Reading a nanobody's grip on UPF0102 protein Hsw_0266

Picture the patch of the target that the binder covers: one face of a helix, the exposed edge of a strand, and some loop around them. The helix offers charged, polar and greasy side chains. The strand offers its backbone as well as its side chains. The target is UPF0102 protein Hsw_0266 from Hymenobacteraceae, and the binder is a nanobody. Every verdict on binding below comes from a computed estimate of the interface, and the structures are modelled too; nothing here was measured.

Target sequence: MPTAAHQLGHDGEETALQYLLARGYKLLYRNFRHRRAEVDLIMHRGRELLVFVEVKTRSSAQYGHPEEFVTERKRQLLRLAAEHLQEELNWAGDIRFDILALSPTTQGLRIEHFEDAFW
Starting binder sequence: QVQLVESGGGSVQPGESLRLSCQASGRISNFLWIAWYRQAPGKQRELVARIKLDGNTNYGDSAWGRFTISRDNTRNTVYLQMTSLNVEDTAVYYCNGLLIYDGRVTLLEEYWGRGTQVTVSS

A model of the two together, with the target as the first chain:
């Protein structure tokens, strides 16, 4: 039976955030909303790159490619949120949409970071 | 091999303080977070405090205002300073950590210490 500690230690969004911070990204917004779009994490590197991150936590070691994680409707909403934020920030750098998939395995929590996973 | 070793537990009277230590065999800066959990007899294990890589902390409801988690990178140690202890704080306290391992795939590995007993009795 999983312990309460495992359940408390596996906050997928918090885990994804700390992983991205460890990889040199900085947090701009968390749970950003624009109209009907909700973006899990918006990260950046300096003024050069703005990254919209969708966090996917799987219940088991699943197989699949990034296109299976995000519907076309979600992609459209995320693009609109990105356009809005570009304007608000007067962002002149690059924009990227990533997926961060977290999958439990017998050896630990597997992280797959799909950079530039969709647009 | 990464190990987390707790120390500093013991018996105290209500109102007294204790400081628990969790020493890692590797560098604590390689952990996304290190946390203290506790489990009292007949209860589920609960979060007491967590310190994350960015230095931010989370506290469980039972610890709020009385306990402080801190990190000393030079000693590879995370501390839990407990003050104003009461009988309900009696439990085994466990150190927990989430480590990044970059092999063929990126894995986050969870580690647990063996626990240290804290007993508060009048």
């Amino acid at each position: 039976m999983p312990t309460a500690a495992h359940q408390l230690g596996h906050d997928g969004e918090e885990t994804a955030l700390q992983y991205l911070l460890a990889r040199g990204y900085k947090l701009l917004y968390r749970n950003f909303r624009h109209r009907r779009a909700e973006v899990d994490l918006i990260m950046h590197r300096g003024r050069e790159l703005l990254v919209f991150v969708e966090v996917k936590t799987r219940s088991s070691a699943q197989y699949g490619h990034p296109e299976e994680f995000v519907t076309e409707r979600k992609r459209q909403l995320l693009r609109l949120a990105a356009e809005h934020l570009q304007e608000e920030l007067n962002w002149a750098g690059d924009i990227r949409f990533d997926i961060l998939a977290l999958s439990p395995t017998t050896q630990g929590l597997r992280i797959e970071h799909f950079e530039d996973a969709f647009w | 091999q990464v190990q987390l070793v707790e120390s500093g537990g013991g018996s105290v009277q209500p109102g007294e303080s204790l400081r628990l230590s969790c020493q890692a065999s590797g560098r604590i800066s390689n952990f996304l977070w290190i946390a203290w959990y506790r489990q009292a007899p007949g209860k589920q294990r609960e979060l007491v405090a967590r310190i994350k890589l960015d230095g931010n902390t989370n506290y469980g409801d039972s610890a709020w205002g009385r306990f402080t988690i801190s990190r000393d990178n030079t000693r590879n140690t995370v501390y839990l300073q407990m003050t104003s202890l009461n009988v309900e704080d009696t439990a085994v306290y466990y150190c927990n950590g989430l480590l990044i391992y970059d092999g063929r795939v990126t894995l986050l590995e969870e580690y647990w210490g063996r626990g240290t007993q804290v007993t508060v009795s009048s």

Residues are numbered sequentially along each chain. In the starting model, the binder's first two loops lie on the target's helix. L32 rests on Q18 and Y19, W33 on T15 and Q18, and K52 pairs its charge with E14. The third loop runs along the target's strand, where the backbones of T106 and L108 bond to those of I111 and L109, while D102 pairs with R23. This design is the first incumbent. At each step, mutations are made to the incumbent, and we ask what the prediction says.

1. Problem: Take L32A, R50L and E109D together. L32 sits against the target's Q18 and Y19; R50 only grazes E14, and E109 only grazes Q107. Is this variant worse at binding the target than the incumbent? Solution: Yes, it is predicted to be far worse, and the incumbent stays. The model gives no reliable placement, so new contacts can't be read. Perhaps alanine is too small to fill leucine's place, though three mutations share the blame.

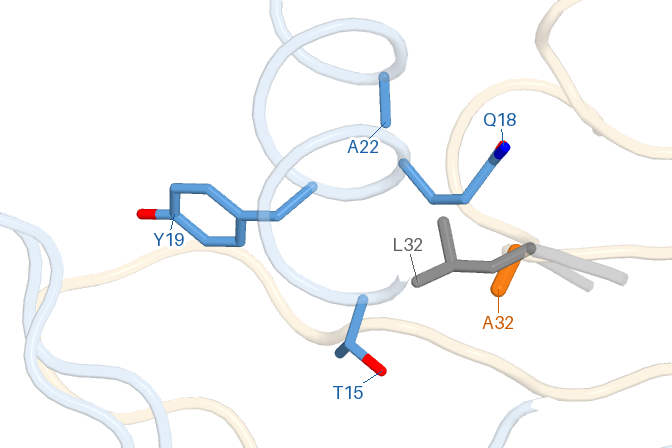
L32A, with the old side chain in gray, the new one in orange and the target's T15, Q18, Y19 and A22 in blue. Each close-up shows one of several predicted models, with close polar atoms joined by dashes; some don't hold up in repeat predictions, and the text doesn't count them.

2. Problem: Now L107N and L108F, neighbors in the third loop. L107 lies on the target's R110; L108 covers L109 and I111 and shares a backbone pairing with L109. Choose one label: beneficial, detrimental or neutral. Solution: Detrimental, by a wide predicted margin; the incumbent stands. Again the modelled pose can't be trusted. One possible reason is that phenylalanine's bulk crowds the strand.

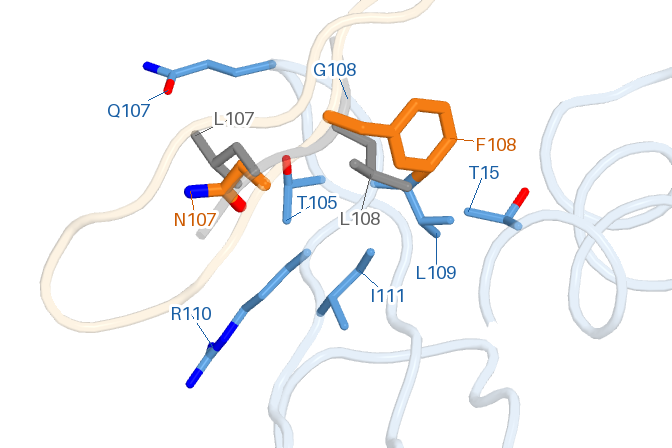
L107N and L108F beside the target's T15, T105, Q107, G108, L109, R110 and I111.

3. Problem: Consider two modest changes, D54E and L107M. D54 leans on the target's L21, and L107 on R110. What does the pair do to affinity for the target? Solution: It is predicted to lower it greatly, so neither mutation is kept. Charge survives at 54 and a greasy chain at 107, yet no dependable pose emerges. The contacts don't explain so large a drop.

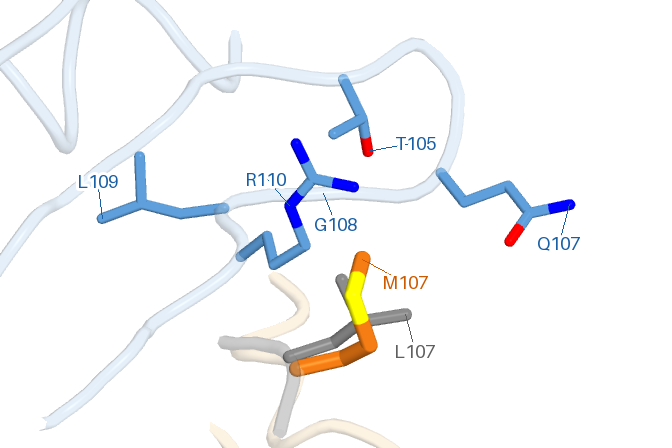
L107M beside the target's T105, Q107, G108, L109 and R110.

4. Problem: Next, L53G with E109D. The backbone of L53 bonds to the target's Q18 while its side chain covers A22; E109 just brushes Q107. Is this variant worse than the incumbent? Solution: Yes, far worse by prediction, and the incumbent is unchanged. The new interface is too uncertain to describe. Glycine has no side chain to lay on A22, which may be part of the trouble.

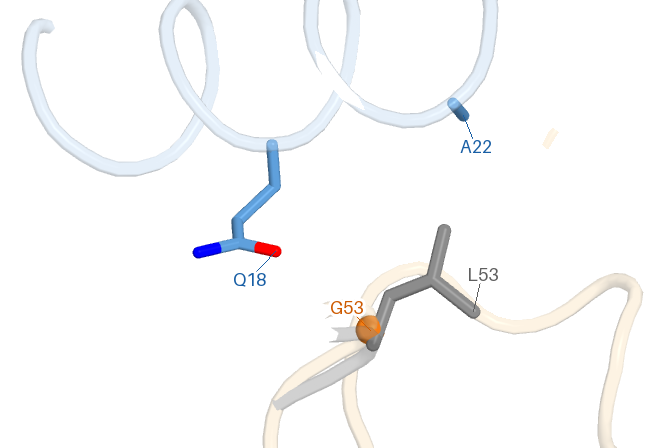
L53G beside the target's Q18 and A22.

5. Problem: W33F and D54S both face the helix. W33 covers the target's T15 and Q18; D54 touches L21. Which label fits: beneficial, detrimental or neutral? Solution: Detrimental, and strongly so in the prediction; the incumbent remains. No firm contacts can be listed for F33 or S54. Phenylalanine is aromatic but smaller than tryptophan, so it may cover less of the helix.

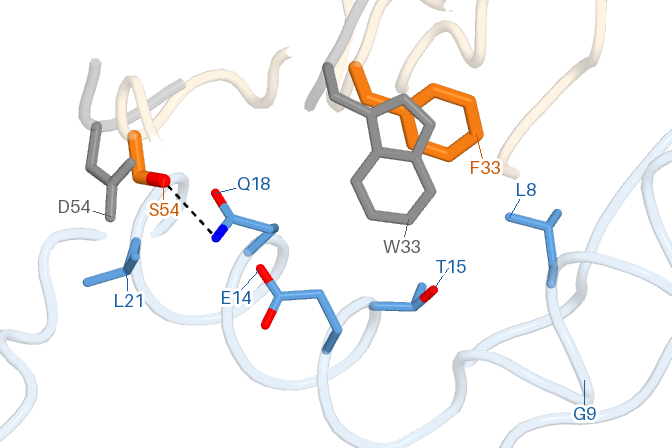
W33F and D54S beside the target's L8, G9, E14, T15, Q18 and L21.

6. Problem: Try I100T and L108Y. I100 makes slight contact with the target's A22 and R23, while L108 covers L109 and I111 and pairs with L109 through the backbone. What happens to affinity? Solution: The prediction lowers it greatly, and the incumbent holds. The variant's own pose is unreliable. Tyrosine, like the phenylalanine tried at 108 before, is much bulkier than leucine and may not fit.

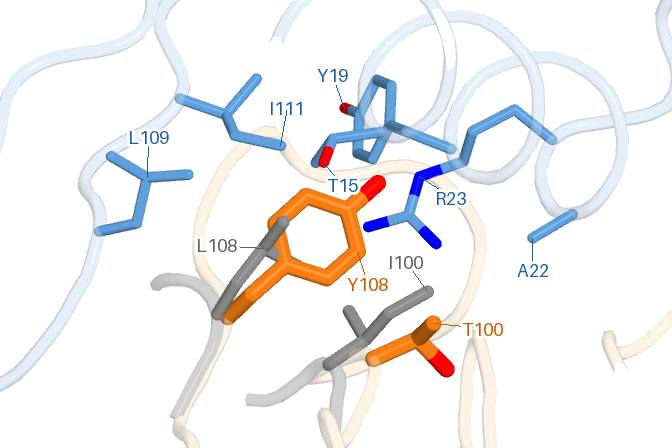
I100T and L108Y, laid onto the earlier design's pose, beside the target's T15, Y19, A22, R23, L109 and I111.

7. Problem: W33S and T106N come next. W33 lies over the target's T15 and Q18; T106 touches I111 and pairs with it backbone to backbone. Is the variant worse at binding than the incumbent? Solution: Yes, it is predicted to be far worse, and nothing carries forward. Where the new side chains settle is unclear. Serine gives up nearly all of tryptophan's surface, a likely contributor that this pairing can't isolate.

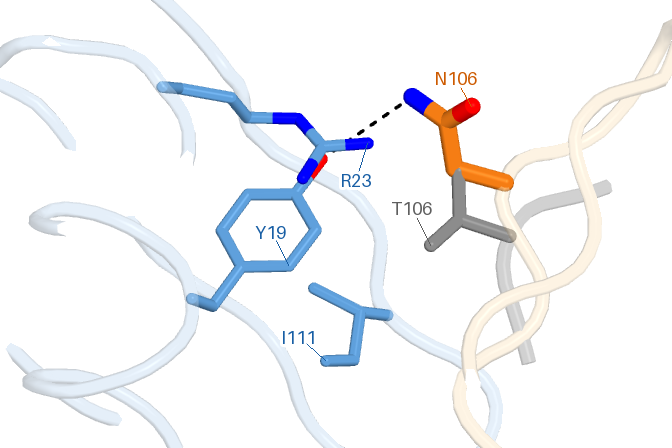
T106N beside the target's Y19, R23 and I111.

8. Problem: L32Q joins T106W. L32 rests on the target's Q18 and Y19, and T106 holds I111 by packing and a backbone pairing. Beneficial, detrimental or neutral? Solution: Detrimental, with a large predicted loss; the incumbent is kept. The model commits to no new contacts. Glutamine puts a polar group where a greasy one sat, which may cost some of the fit, while tryptophan's effect remains tangled with it.

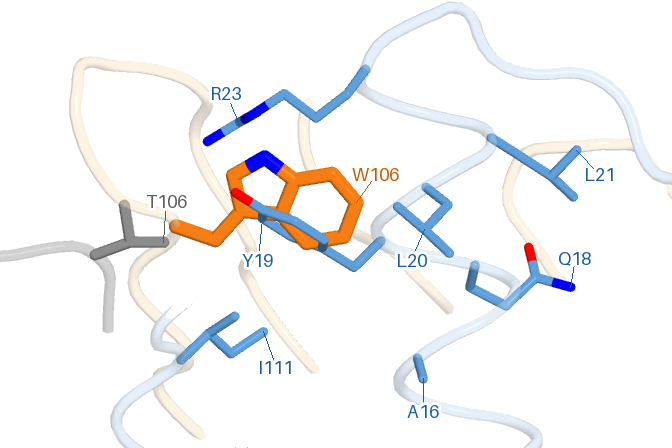
T106W, laid onto the earlier design's pose, beside the target's A16, Q18, Y19, L20, L21, R23 and I111.

9. Problem: Three mutations now: L53P, D54Y and I100R. L53 bonds to the target's Q18 through its backbone and covers A22, D54 meets L21, and I100 lightly touches A22 and R23. What do they do to affinity? Solution: They lower it, in a plain predicted loss, and the incumbent stays. The pose is again in doubt. Arginine at 100 may bring one positive charge toward another, the target's R23.

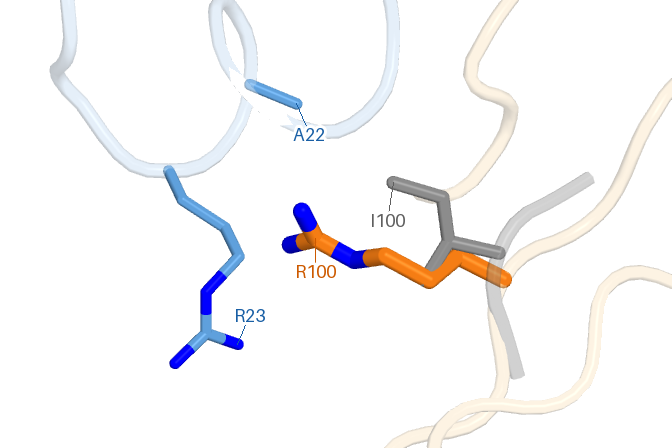
I100R beside the target's A22 and R23.

10. Problem: K52L, T106P and L108V arrive together. K52 pairs with the target's E14 and lies along Q18; T106 packs on and backbone-pairs with I111; L108 does the same with L109 and also covers I111. Is this variant worse than the incumbent? Solution: Yes, it is predicted to be worse, and all three are dropped. New contacts can't be assigned. Leucine cannot replace lysine's charge opposite E14, which may matter here.

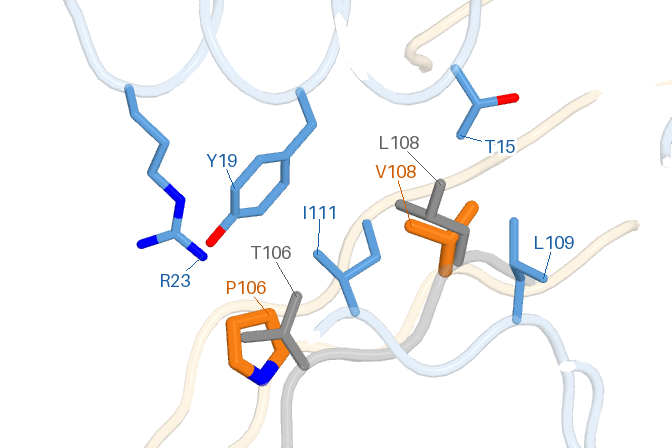
T106P and L108V beside the target's T15, Y19, R23, L109 and I111.

11. Problem: L108V returns, this time with L53F. L53 has its backbone bond to the target's Q18 and its packing on A22; L108 has its backbone pairing with L109 and its packing on L109 and I111. Choose a label. Solution: Beneficial, by prediction, and both mutations carry forward. F53 keeps the backbone bond and now covers Q18, L21 and A22. V108 keeps the pairing and I111 but no longer packs on L109. W33 also reaches D11, and E110 pairs with Q107. The broader aromatic ring at 53 may help, though the two changes aren't separated.

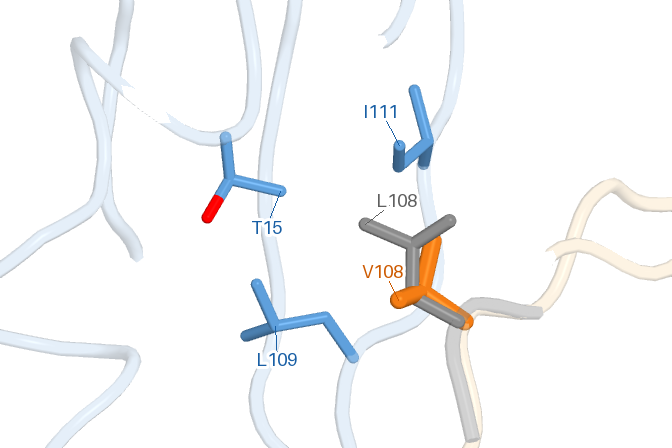
L108V beside the target's T15, L109 and I111.

12. Problem: On the new incumbent, try R50L, L107E and E110Q. R50 now pairs its charge with the target's D11, L107 packs on R110, and E110 bonds to Q107 through its backbone. What happens to affinity? Solution: The prediction leaves it about unchanged, so the incumbent is kept. L50 touches A4 instead, E107 pairs with R110, and Q110 keeps a backbone pairing with Q107 while reaching T3 and A5. W33 shifts from D11 and E14 to A4 and A5. One salt bridge lost and another gained may roughly cancel.

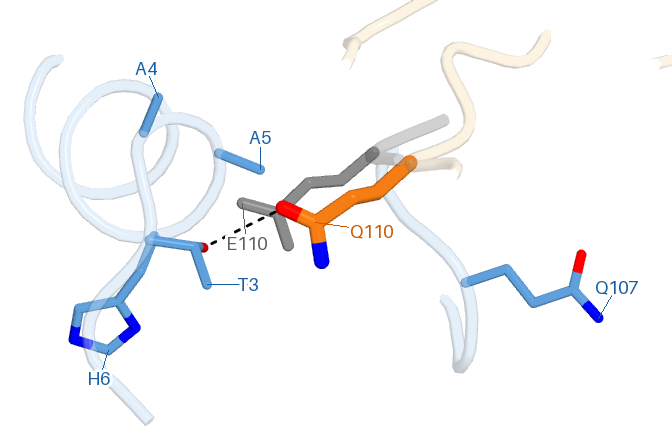
E110Q beside the target's T3, A4, A5, H6 and Q107.

13. Problem: F53P and D102E are next. F53 covers the target's Q18, L21 and A22 and holds Q18 by its backbone; D102 pairs with R23. Is the variant worse than the incumbent? Solution: Yes, far worse in the prediction, and F53 and D102 stay. No credible arrangement replaces theirs. Proline lacks phenylalanine's aromatic ring, a probable loss, but the longer acid at 102 could also contribute.

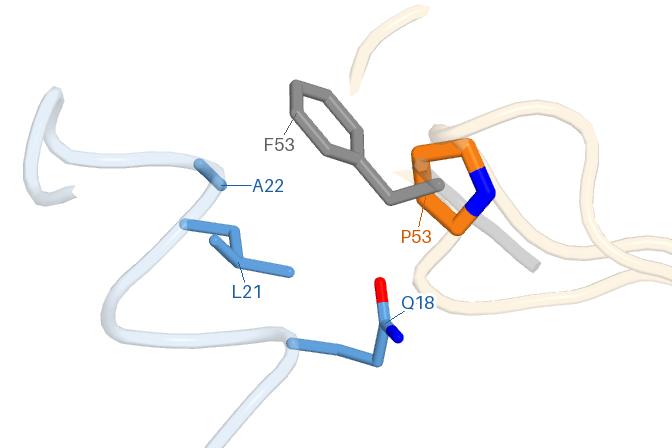
F53P beside the target's Q18, L21 and A22.

14. Problem: Combine N58D, I100L and T106P. N58 has no lasting contact with the target. I100 rests on Y19. T106 packs on Y19 and I111, hydrogen-bonds to R23 and backbone-pairs with I111. Which label? Solution: Beneficial, by prediction, and all three carry forward. L100 still rests on Y19. P106 keeps Y19 and the backbone pairing but loses the bond to R23. E110 loses its pairing with Q107, while V105 gains R110 and L107 gains Q107 and G108. These added greasy contacts may repay the losses; no single mutation can claim the gain.

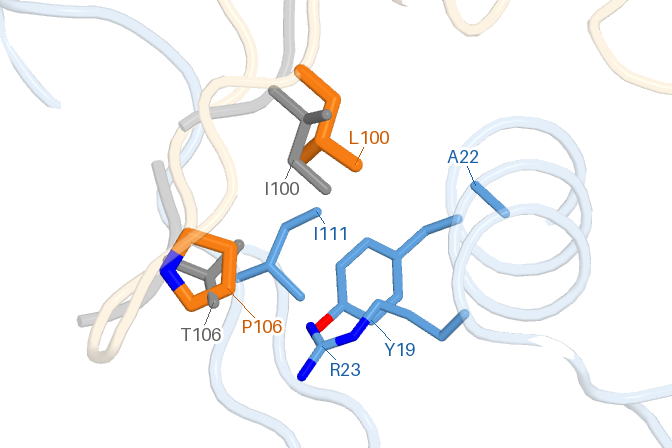
I100L and T106P beside the target's Y19, A22, R23 and I111.

15. Problem: Now F31Y and E109I. F31 has no settled contact with the target, and E109 packs on Q107. What do they do to affinity? Solution: They raise it, the prediction says, and both are kept. Y31 still makes no steady contact, and I109 still packs on Q107, so the contact list barely explains the gain. A greasy side chain may simply suit this spot better than a charged one.

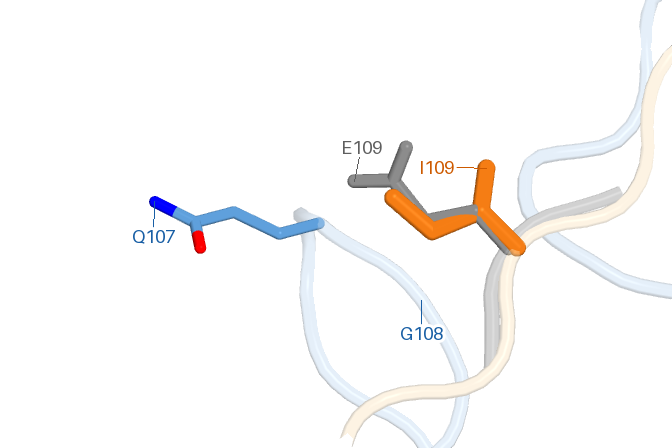
E109I beside the target's Q107 and G108.

16. Problem: Finally, L32F, K52P and V108S. L32 sits on the target's Q18 and Y19, K52 packs on Q18 and pairs with E14, and V108 backbone-pairs with L109 and covers I111. Is this variant worse than the incumbent? Solution: Yes, it is predicted to be far worse, and the incumbent stays. The modelled contacts are not dependable. Proline carries no charge to answer E14, one plausible cause among three.

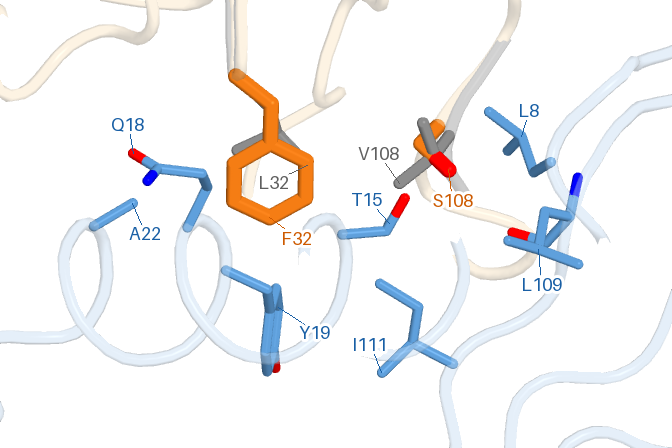
L32F and V108S, laid onto the earlier design's pose, beside the target's L8, T15, Q18, Y19, A22, L109 and I111.

The last incumbent, from step 15, is the overall best, and it is predicted to bind far better than the start. It carries F31Y, L53F, N58D, I100L, T106P, L108V and E109I.

Final binder sequence: QVQLVESGGGSVQPGESLRLSCQASGRISNYLWIAWYRQAPGKQRELVARIKFDGNTDYGDSAWGRFTISRDNTRNTVYLQMTSLNVEDTAVYYCNGLLLYDGRVPLVIEYWGRGTQVTVSS

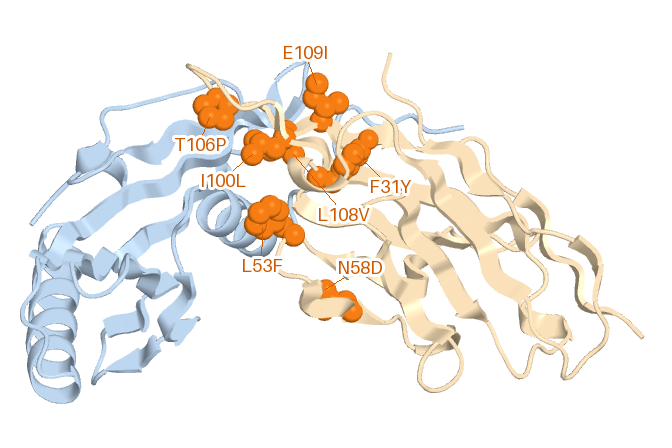
The whole final complex, target in pale blue and binder in pale orange, with the side chains that differ from the start as orange spheres.

What, then, does this target want from a binder? Against the helix, the predictions favor leucine at 32 and tryptophan at 33; every replacement tried at either lost, though always in company. They favor phenylalanine at 53, over Q18, L21 and A22, while glycine and proline there appeared only in losing sets. Charge should answer charge: K52 faces E14 and D102 faces R23, and variants that altered either one fared worse. R50 pairs with D11, but its loss was tolerated once, when other contacts changed too. Keep D54 as well, since glutamate, serine and tyrosine all sat in losing combinations.

Along the strand, the predictions favor a compact, greasy residue at 108, with valine the best placed; avoid phenylalanine, tyrosine and serine. Proline at 106 works in the final setting, though it also appeared in one losing set. Leucine suits 100, and isoleucine suits 109. Position 107 accepted glutamate without gain, while asparagine and methionine came with losses. Since most mutations traveled in groups, treat these as leanings of the model, to be tested one at a time.